Substitution trials on an antibody Fv modelled against a Haemophilus influenzae HPr domain

The starting design is an antibody Fv that sits across the β-strands and neighbouring loops of its target, the HPr domain of the multiphosphoryl transfer protein from Haemophilus influenzae. All structures and outcomes described here come from computation, not from an assay.

Target sequence: AIEAVFVIKNEQGLHARPSAILVNEVKKYNASVAVQNLDRNSQLVSAKSLMKIVALGVVKGTRLRFVATGEEAQQAIDGIGAVIESGLGE

Starting design: VH: QITLKESGPTLVKPTQTLTLTCTVSGFSLTDYAVHWIRQPPGKALEWLGVIWSRGKTDYNAAFMSRLTITKDNSKNQVVLTMNNMDPVDTATYYCARGGGDFFAFDYWGQGTLVTVSS VL: DIQMTQSPSSLSASVGDRVTITCKASQDVFNLLAWYQQKPGKAPKLLIYDASSRFTGVPDRFSGSGYGTDFTFTISSLQPEDIATYFCQQGSDIPWTFGQGTKLEIK

Co-folded model of the target and the binder:
């Protein structure tokens, strides 16, 4: 499995719209992807579930760990990092 | 109603190629991954491989030299091909849906027993 | 490959008893752990995913807990229809791997 940590820059955290952008990015890849809120010590949840991502309680500055496995796991991690760095539509 | 059903031969001779078809209903192969998993009589389940919703595959390294998984999204079919069968490959073969990224298998076919003997 | 080891291999209990089965992973699988029920001649049924979440339609008496390498599956009050083999599965890394199973009987 491949892991990476990204910091959320969105002023209002991951409310519905930025969460949907993240989910749509994850769904592009042939991989299994999990995410957790390191700052709340949450459990890993599916990064393809909008409801579970919103429930992570993500605020500005939150560290998110992504864990990916499968042939496109590295591409998934790279794509996730790019959309987070670009601000998830904000 | 979500269903998966395995079909194909139940008896295969050593060295022959096994081909099994998983026919699915109640969901789209463009939305969910489908896995192949087998269970030798009286033994633990063994994951063989997956075909992802977008068409790429991943295989258990123990089988990857003789294993191919393909699909036809419009026919709702996923096909397992396993070359060079041996009596140790005797098992019940299941197809199962990846549980919407729950990291588990939420719906399984009934399974088909494949016996490999002369 | 991540090895999943279950304990005990078999278990006999009375209706109404609390039953506990454990599963140990050879390396960290986080909470990416599922539990299944399999009756003879039937396909497995998913009971618990993500270590502790019940799948749709699964009765409250079934529960799971754990993180990392040590996991527990509990039936709070055993019912006659719970006779089956139970096994865990890790979903953190390919190949996905399964425990060898725990056969549960009613005495």

Binder residues are marked HC (heavy chain) or LC (light chain) and numbered sequentially along each chain; unmarked residues belong to the target. CDR-H2 lies against Lys28, Asn30 to Ser32, and the loop bearing Gly70 and Glu71. CDR-H3 covers Ser32 to Ala34, Val45 and Ser46. CDR-L1 gathers around Leu44, while CDR-L3 reaches Ala1 and Thr69. Each trial modifies the running best, initially the starting design.

Trial 1 makes HC G100D in CDR-H3, where the glycine only grazes Ser46. In predicted binding, the advantage goes to the variant, which becomes the running best. HC Asp100 hydrogen-bonds to Ser46 through its backbone and rests against Lys48. An acidic side chain probably suits this lysine, and it adds surface that glycine cannot offer.

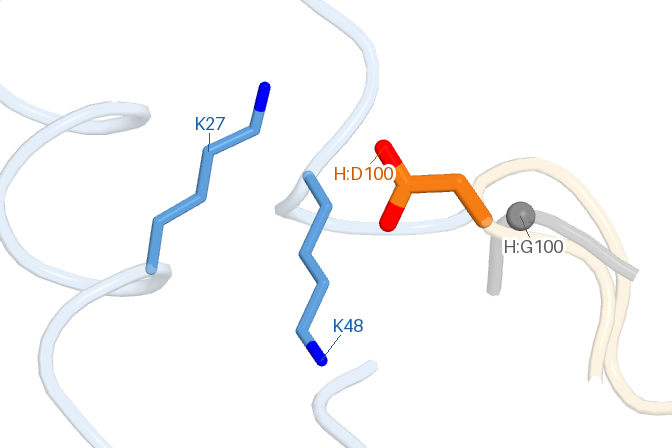
HC G100D with target Lys27 and Lys48, showing the old side chain in gray, the new one in orange and target residues in blue. In every panel, a dashed line is a polar contact in that particular model; the description keeps to bonds found in a majority of the models.

Trial 2 combines HC D58K, LC N31L and LC I94Y. HC Asp58 lies against Gly70 and Glu71, bonding to the Glu71 backbone despite their like charges. LC Asn31 touches Gln43 and Leu44 and bonds to the Leu44 backbone, while the LC Ile94 backbone bonds to Thr69. Given these substitutions, the binder is predicted to bind far worse, and they are dropped. No reliable pose emerges. Leucine cannot make asparagine's side-chain hydrogen bond and tyrosine may crowd CDR-L3, but no single cause is isolated.

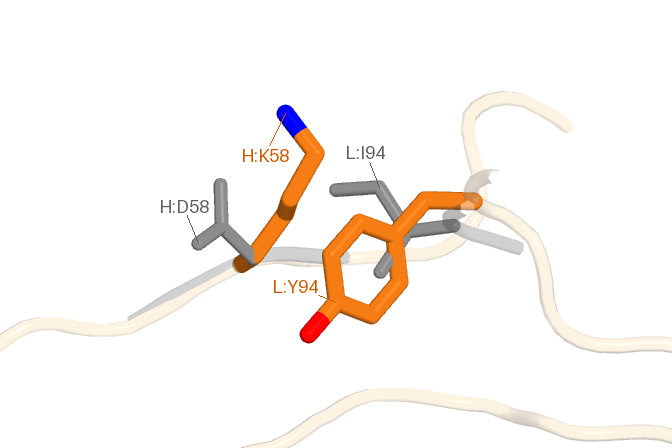
HC D58K and LC I94Y, with the previous binder overlaid on the variant's pose and no target residue near enough to draw.

Trial 3 makes HC W52Y alone, replacing the CDR-H2 tryptophan that lies over Asn30, Ala31 and Ser32. Relative to the running best, predicted binding deteriorates sharply, so tryptophan stays. The variant cannot be placed with confidence. A smaller aromatic ring appears insufficient, perhaps because the broad indole is needed to cover this stretch of small residues.

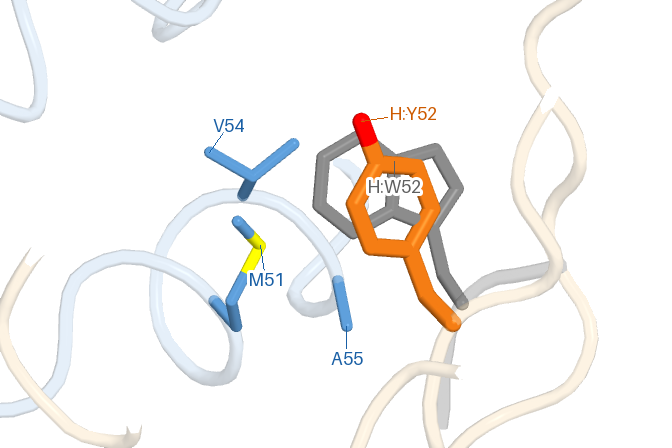
HC W52Y with target Met51, Val54 and Ala55, the previous binder overlaid on the variant's pose.

Trial 4 makes LC F30K in CDR-L1, where phenylalanine rests on Leu44 and Val67. The predicted advantage lies with the running best, which is retained. LC Lys30 forms a salt bridge with Glu3 and keeps Leu44 but loses Val67. Elsewhere, CDR-H2 gains contacts with Tyr29, Gly70 and Glu71, while CDR-H3 loses contacts with Val45, Lys48 and Lys52. The new charge pair seems not to repay the lost hydrophobic packing and the disturbance to CDR-H3.

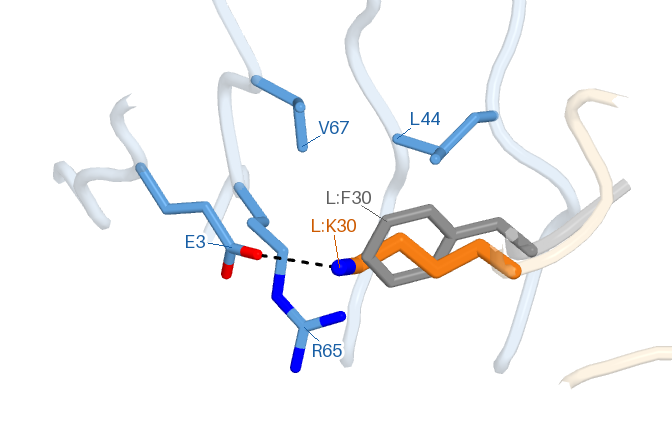
LC F30K with target Glu3, Leu44, Arg65 and Val67.

Trial 5 pairs HC W52L, over Asn30 to Ser32, with HC F103Y, whose original ring now covers Val33, Ala34, Val45 and Ser46. With this pair, the binder is expected to bind far worse, and neither is kept. Its placement is uncertain. Losing the tryptophan could be enough, as trial 3 suggests, so the effect of HC Tyr103 remains unknown.

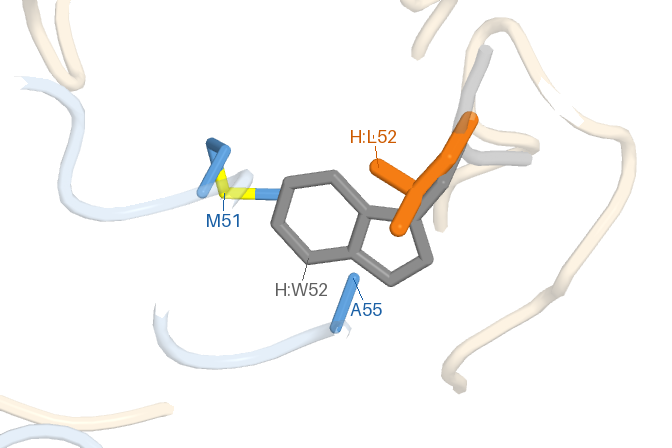
HC W52L with target Met51 and Ala55, the previous binder overlaid on the variant's pose.

Trial 6 combines HC W52Y, HC K56N and LC D93N. The tryptophan and HC Lys56 both touch Asn30, and LC Asp93 hydrogen-bonds to Thr69 and the Ala1 backbone. Modelled binding falls far below that of the running best, which stands. There is no dependable pose to interpret, but the two asparagines evidently fail to compensate for HC W52Y.

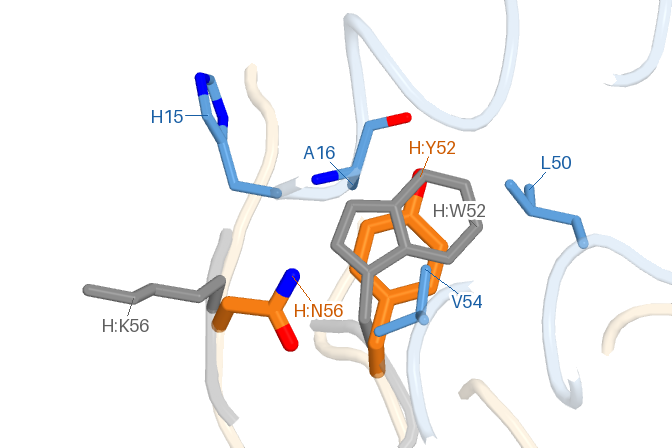
HC W52Y and HC K56N with target His15, Ala16, Leu50 and Val54, the previous binder overlaid on the variant's pose.

Trial 7 makes HC R54V, HC G55Q and HC F103I. HC Arg54 lies along Lys28 and bonds to its backbone, the backbones of HC Arg54 and HC Gly55 bond to Asn30, and HC Phe103 covers the patch around Val33 and Val45. The computed comparison favors the running best, and the variant is set aside. It adopts a different pose, with HC Val54 on Ala55, HC Ile103 on Leu50 and HC Gln55 lacking a consistent partner. Altering two contact loops together probably undermines the original fit.

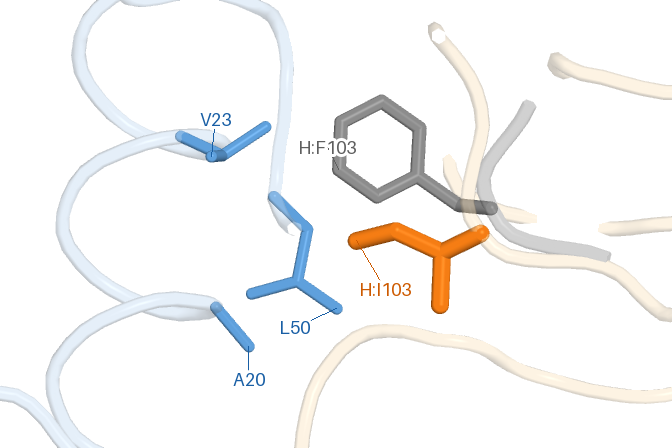
HC F103I with target Ala20, Val23 and Leu50, the previous binder overlaid on the variant's pose.

Trial 8 combines HC R54K, LC S92Y and LC I94V. The arginine engages Lys28 and Asn30, LC Ser92 only brushes Ala1 and Thr69, and the LC Ile94 backbone bonds to Thr69. Given these substitutions, the binder is predicted to bind better, and all three are carried forward. HC Lys54 touches Lys28 and Asn30, keeping its backbone bond to Asn30 but not the bond to Lys28. LC Val94 preserves the Thr69 bond. LC Tyr92 hydrogen-bonds to Glu3 and lies against Ala1 and Val67, while LC Phe30 loses Val67. The tyrosine's longer reach is a plausible source of the gain, although it is not tested alone.

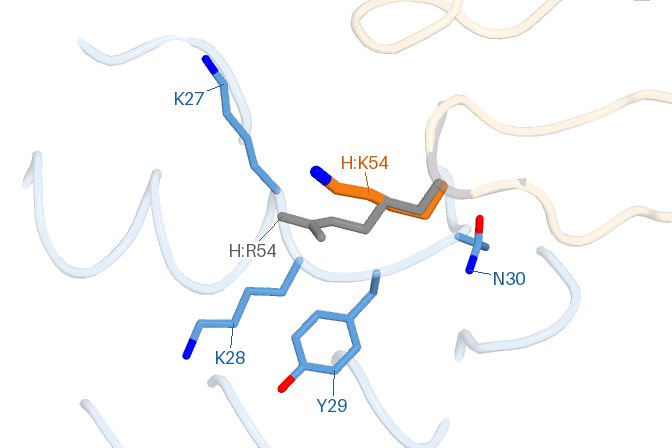
HC R54K with target Lys27, Lys28, Tyr29 and Asn30.

Trial 9 makes HC F103G, LC N31T and LC V94M, changing the ring over Val33 and Val45, the amide bonded to Leu44 and the residue whose backbone meets Thr69. Predicted binding deteriorates greatly, and the running best is unchanged. No trustworthy pose is obtained. Glycine would leave a largely hydrophobic patch uncovered, though either light-chain substitution may also contribute.

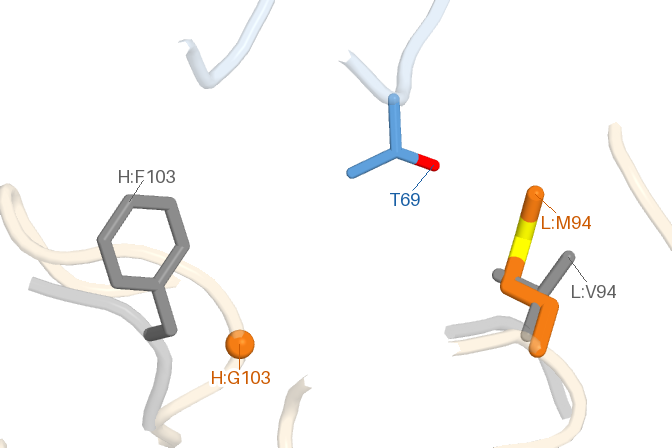
HC F103G and LC V94M with target Thr69, the previous binder overlaid on the variant's pose.

Trial 10 pairs HC D58N, at the aspartate beside Gly70 and the like-charged Glu71, with LC F30Y, at the ring on Leu44. A slight predicted advantage goes to the variant, which becomes the running best. HC Asn58 keeps the earlier contacts and adds a hydrogen bond to the Glu71 side chain. LC Tyr30 stays on Leu44 while touching and hydrogen-bonding to Glu3. Relief of charge repulsion may help, as may reaching Glu3 without giving up the ring, unlike the lysine in trial 4. The two effects cannot be separated.

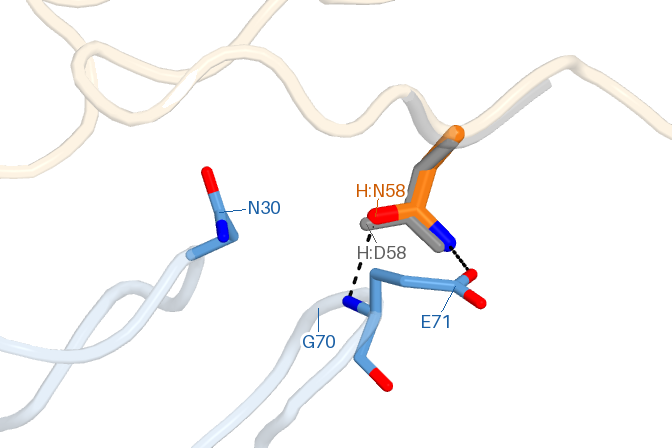
HC D58N with target Asn30, Gly70 and Glu71.

Trial 11 makes HC K54G and LC D93S. The lysine rests on Lys28 and Asn30, and the aspartate bonds to Ala1 and Thr69. With these substitutions, the binder is expected to bind worse, so neither is adopted. HC Gly54 retains only the backbone bond to Asn30, and LC Ser93 holds Ala1 but loses Thr69. A salt bridge that HC Asp100 makes with Lys48 in the running best also disappears. The shorter residues probably sacrifice useful reach.

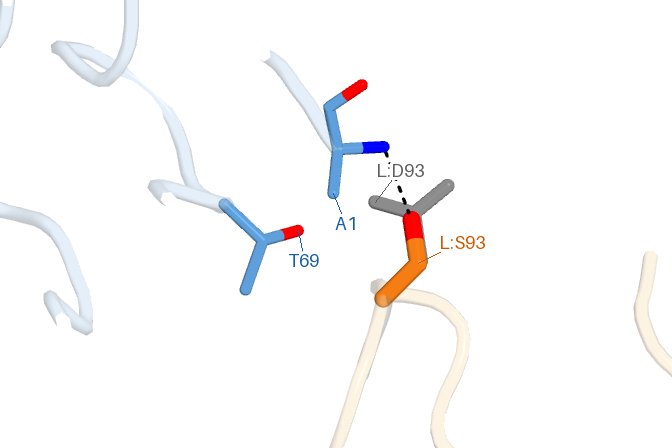
LC D93S with target Ala1 and Thr69.

Trial 12 applies HC K54G and LC D93S again, together with HC K56G. In the running best, HC Lys56 bonds to Asn30 through its backbone, lies against Asn30, Glu71 and Glu72, and forms a salt bridge with Glu72. Computed binding deteriorates, and the variant is discarded. The repeated substitutions lose the same direct contacts as before, and HC Gly56 merely skims Asn30 and Glu71. The bonds from HC Gly55 to Asn30 and from HC Asn58 to the Glu71 side chain also vanish, possibly because three consecutive glycines loosen CDR-H2.

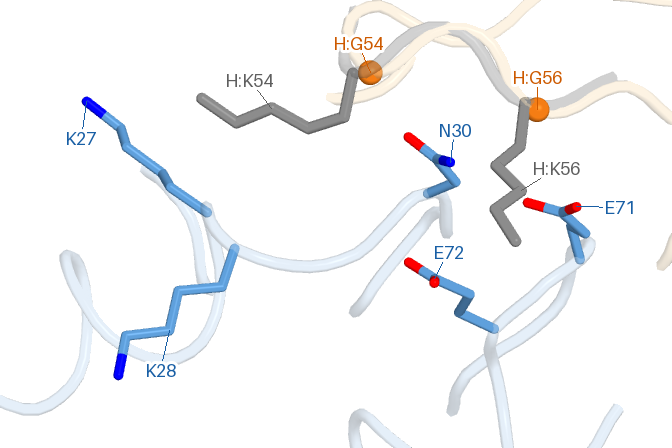
HC K56G and HC K54G with target Lys27, Lys28, Asn30, Glu71 and Glu72.

Trial 13 combines HC W52Q, LC N31S and LC D93W. The tryptophan covers Asn30 to Ser32 and Gly70, the asparagine engages Gln43 and Leu44, and the aspartate holds Ala1 and Thr69. The running best has a large predicted advantage and is kept. The variant's position is unresolved. Loss of the heavy-chain indole is again a likely cause, perhaps compounded by disrupted light-chain hydrogen bonds.

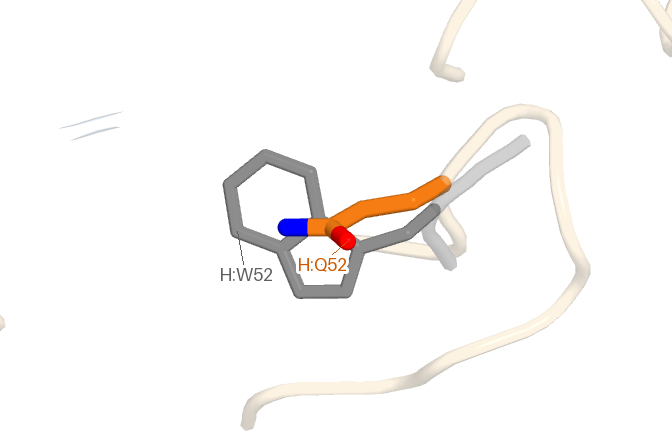
HC W52Q, with the previous binder overlaid on the variant's pose and no target residue near enough to draw.

Trial 14 pairs HC K56Y, at the lysine bridging to Glu72, with LC V94Q, at the valine whose backbone bonds to Thr69. Given this pair, the binder is predicted to bind far worse, and the running best stands. Without a reliable pose, contacts cannot explain the result. Tyrosine lacks the charge that complements Glu72, and glutamine may fit poorly where valine and isoleucine are accommodated.

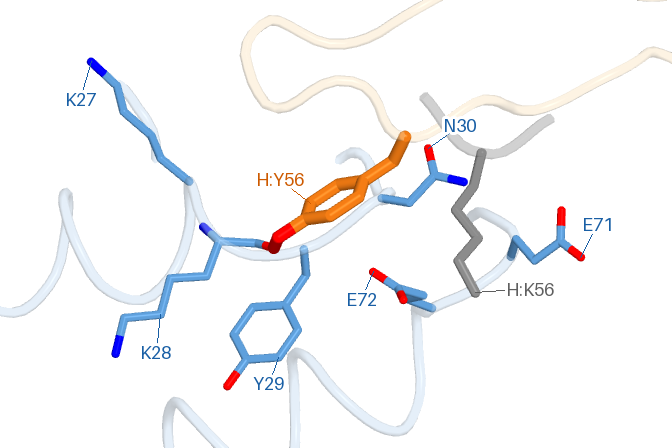
HC K56Y with target Lys27, Lys28, Tyr29, Asn30, Glu71 and Glu72.

The best design overall is that of trial 10, carrying HC R54K, D58N and G100D with LC F30Y, S92Y and I94V. It is predicted to bind far better than the starting design, and its interface is modelled with confidence.

Final design: VH: QITLKESGPTLVKPTQTLTLTCTVSGFSLTDYAVHWIRQPPGKALEWLGVIWSKGKTNYNAAFMSRLTITKDNSKNQVVLTMNNMDPVDTATYYCARGGDDFFAFDYWGQGTLVTVSS VL: DIQMTQSPSSLSASVGDRVTITCKASQDVYNLLAWYQQKPGKAPKLLIYDASSRFTGVPDRFSGSGYGTDFTFTISSLQPEDIATYFCQQGYDVPWTFGQGTKLEIK

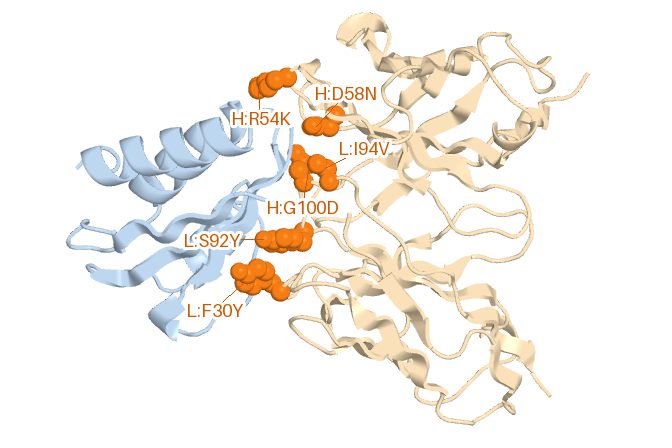
The final complex, with the target in pale blue, the binder in pale orange and side chains that differ from the start as orange spheres.

The predictions favor an aromatic core surrounded by matched polar contacts. The clearest preference is for HC Trp52 over Asn30 to Ser32, where even tyrosine fares far worse. HC Phe103 appears to suit the patch around Val33 and Val45, although it is only replaced in combinations. On the light chain, the favored LC Tyr30 and LC Tyr92 cover Leu44 and Val67 respectively while both hydrogen-bond to Glu3.

Around this core, the predictions favor acidic HC Asp100 near Lys48, neutral HC Asn58 beside Glu71, basic HC Lys56 near Glu72, and a long side chain at HC 54 along Lys28. They also support keeping the hydrogen bonds of HC Gly55, LC Asn31 and LC Asp93, with valine or isoleucine at LC 94. Apart from HC Asp100, these peripheral preferences rest on combined substitutions and are less certain. The changes to avoid are shrinking the core aromatics, trading the LC 30 ring for a charge, and trimming contacting side chains to glycine or serine.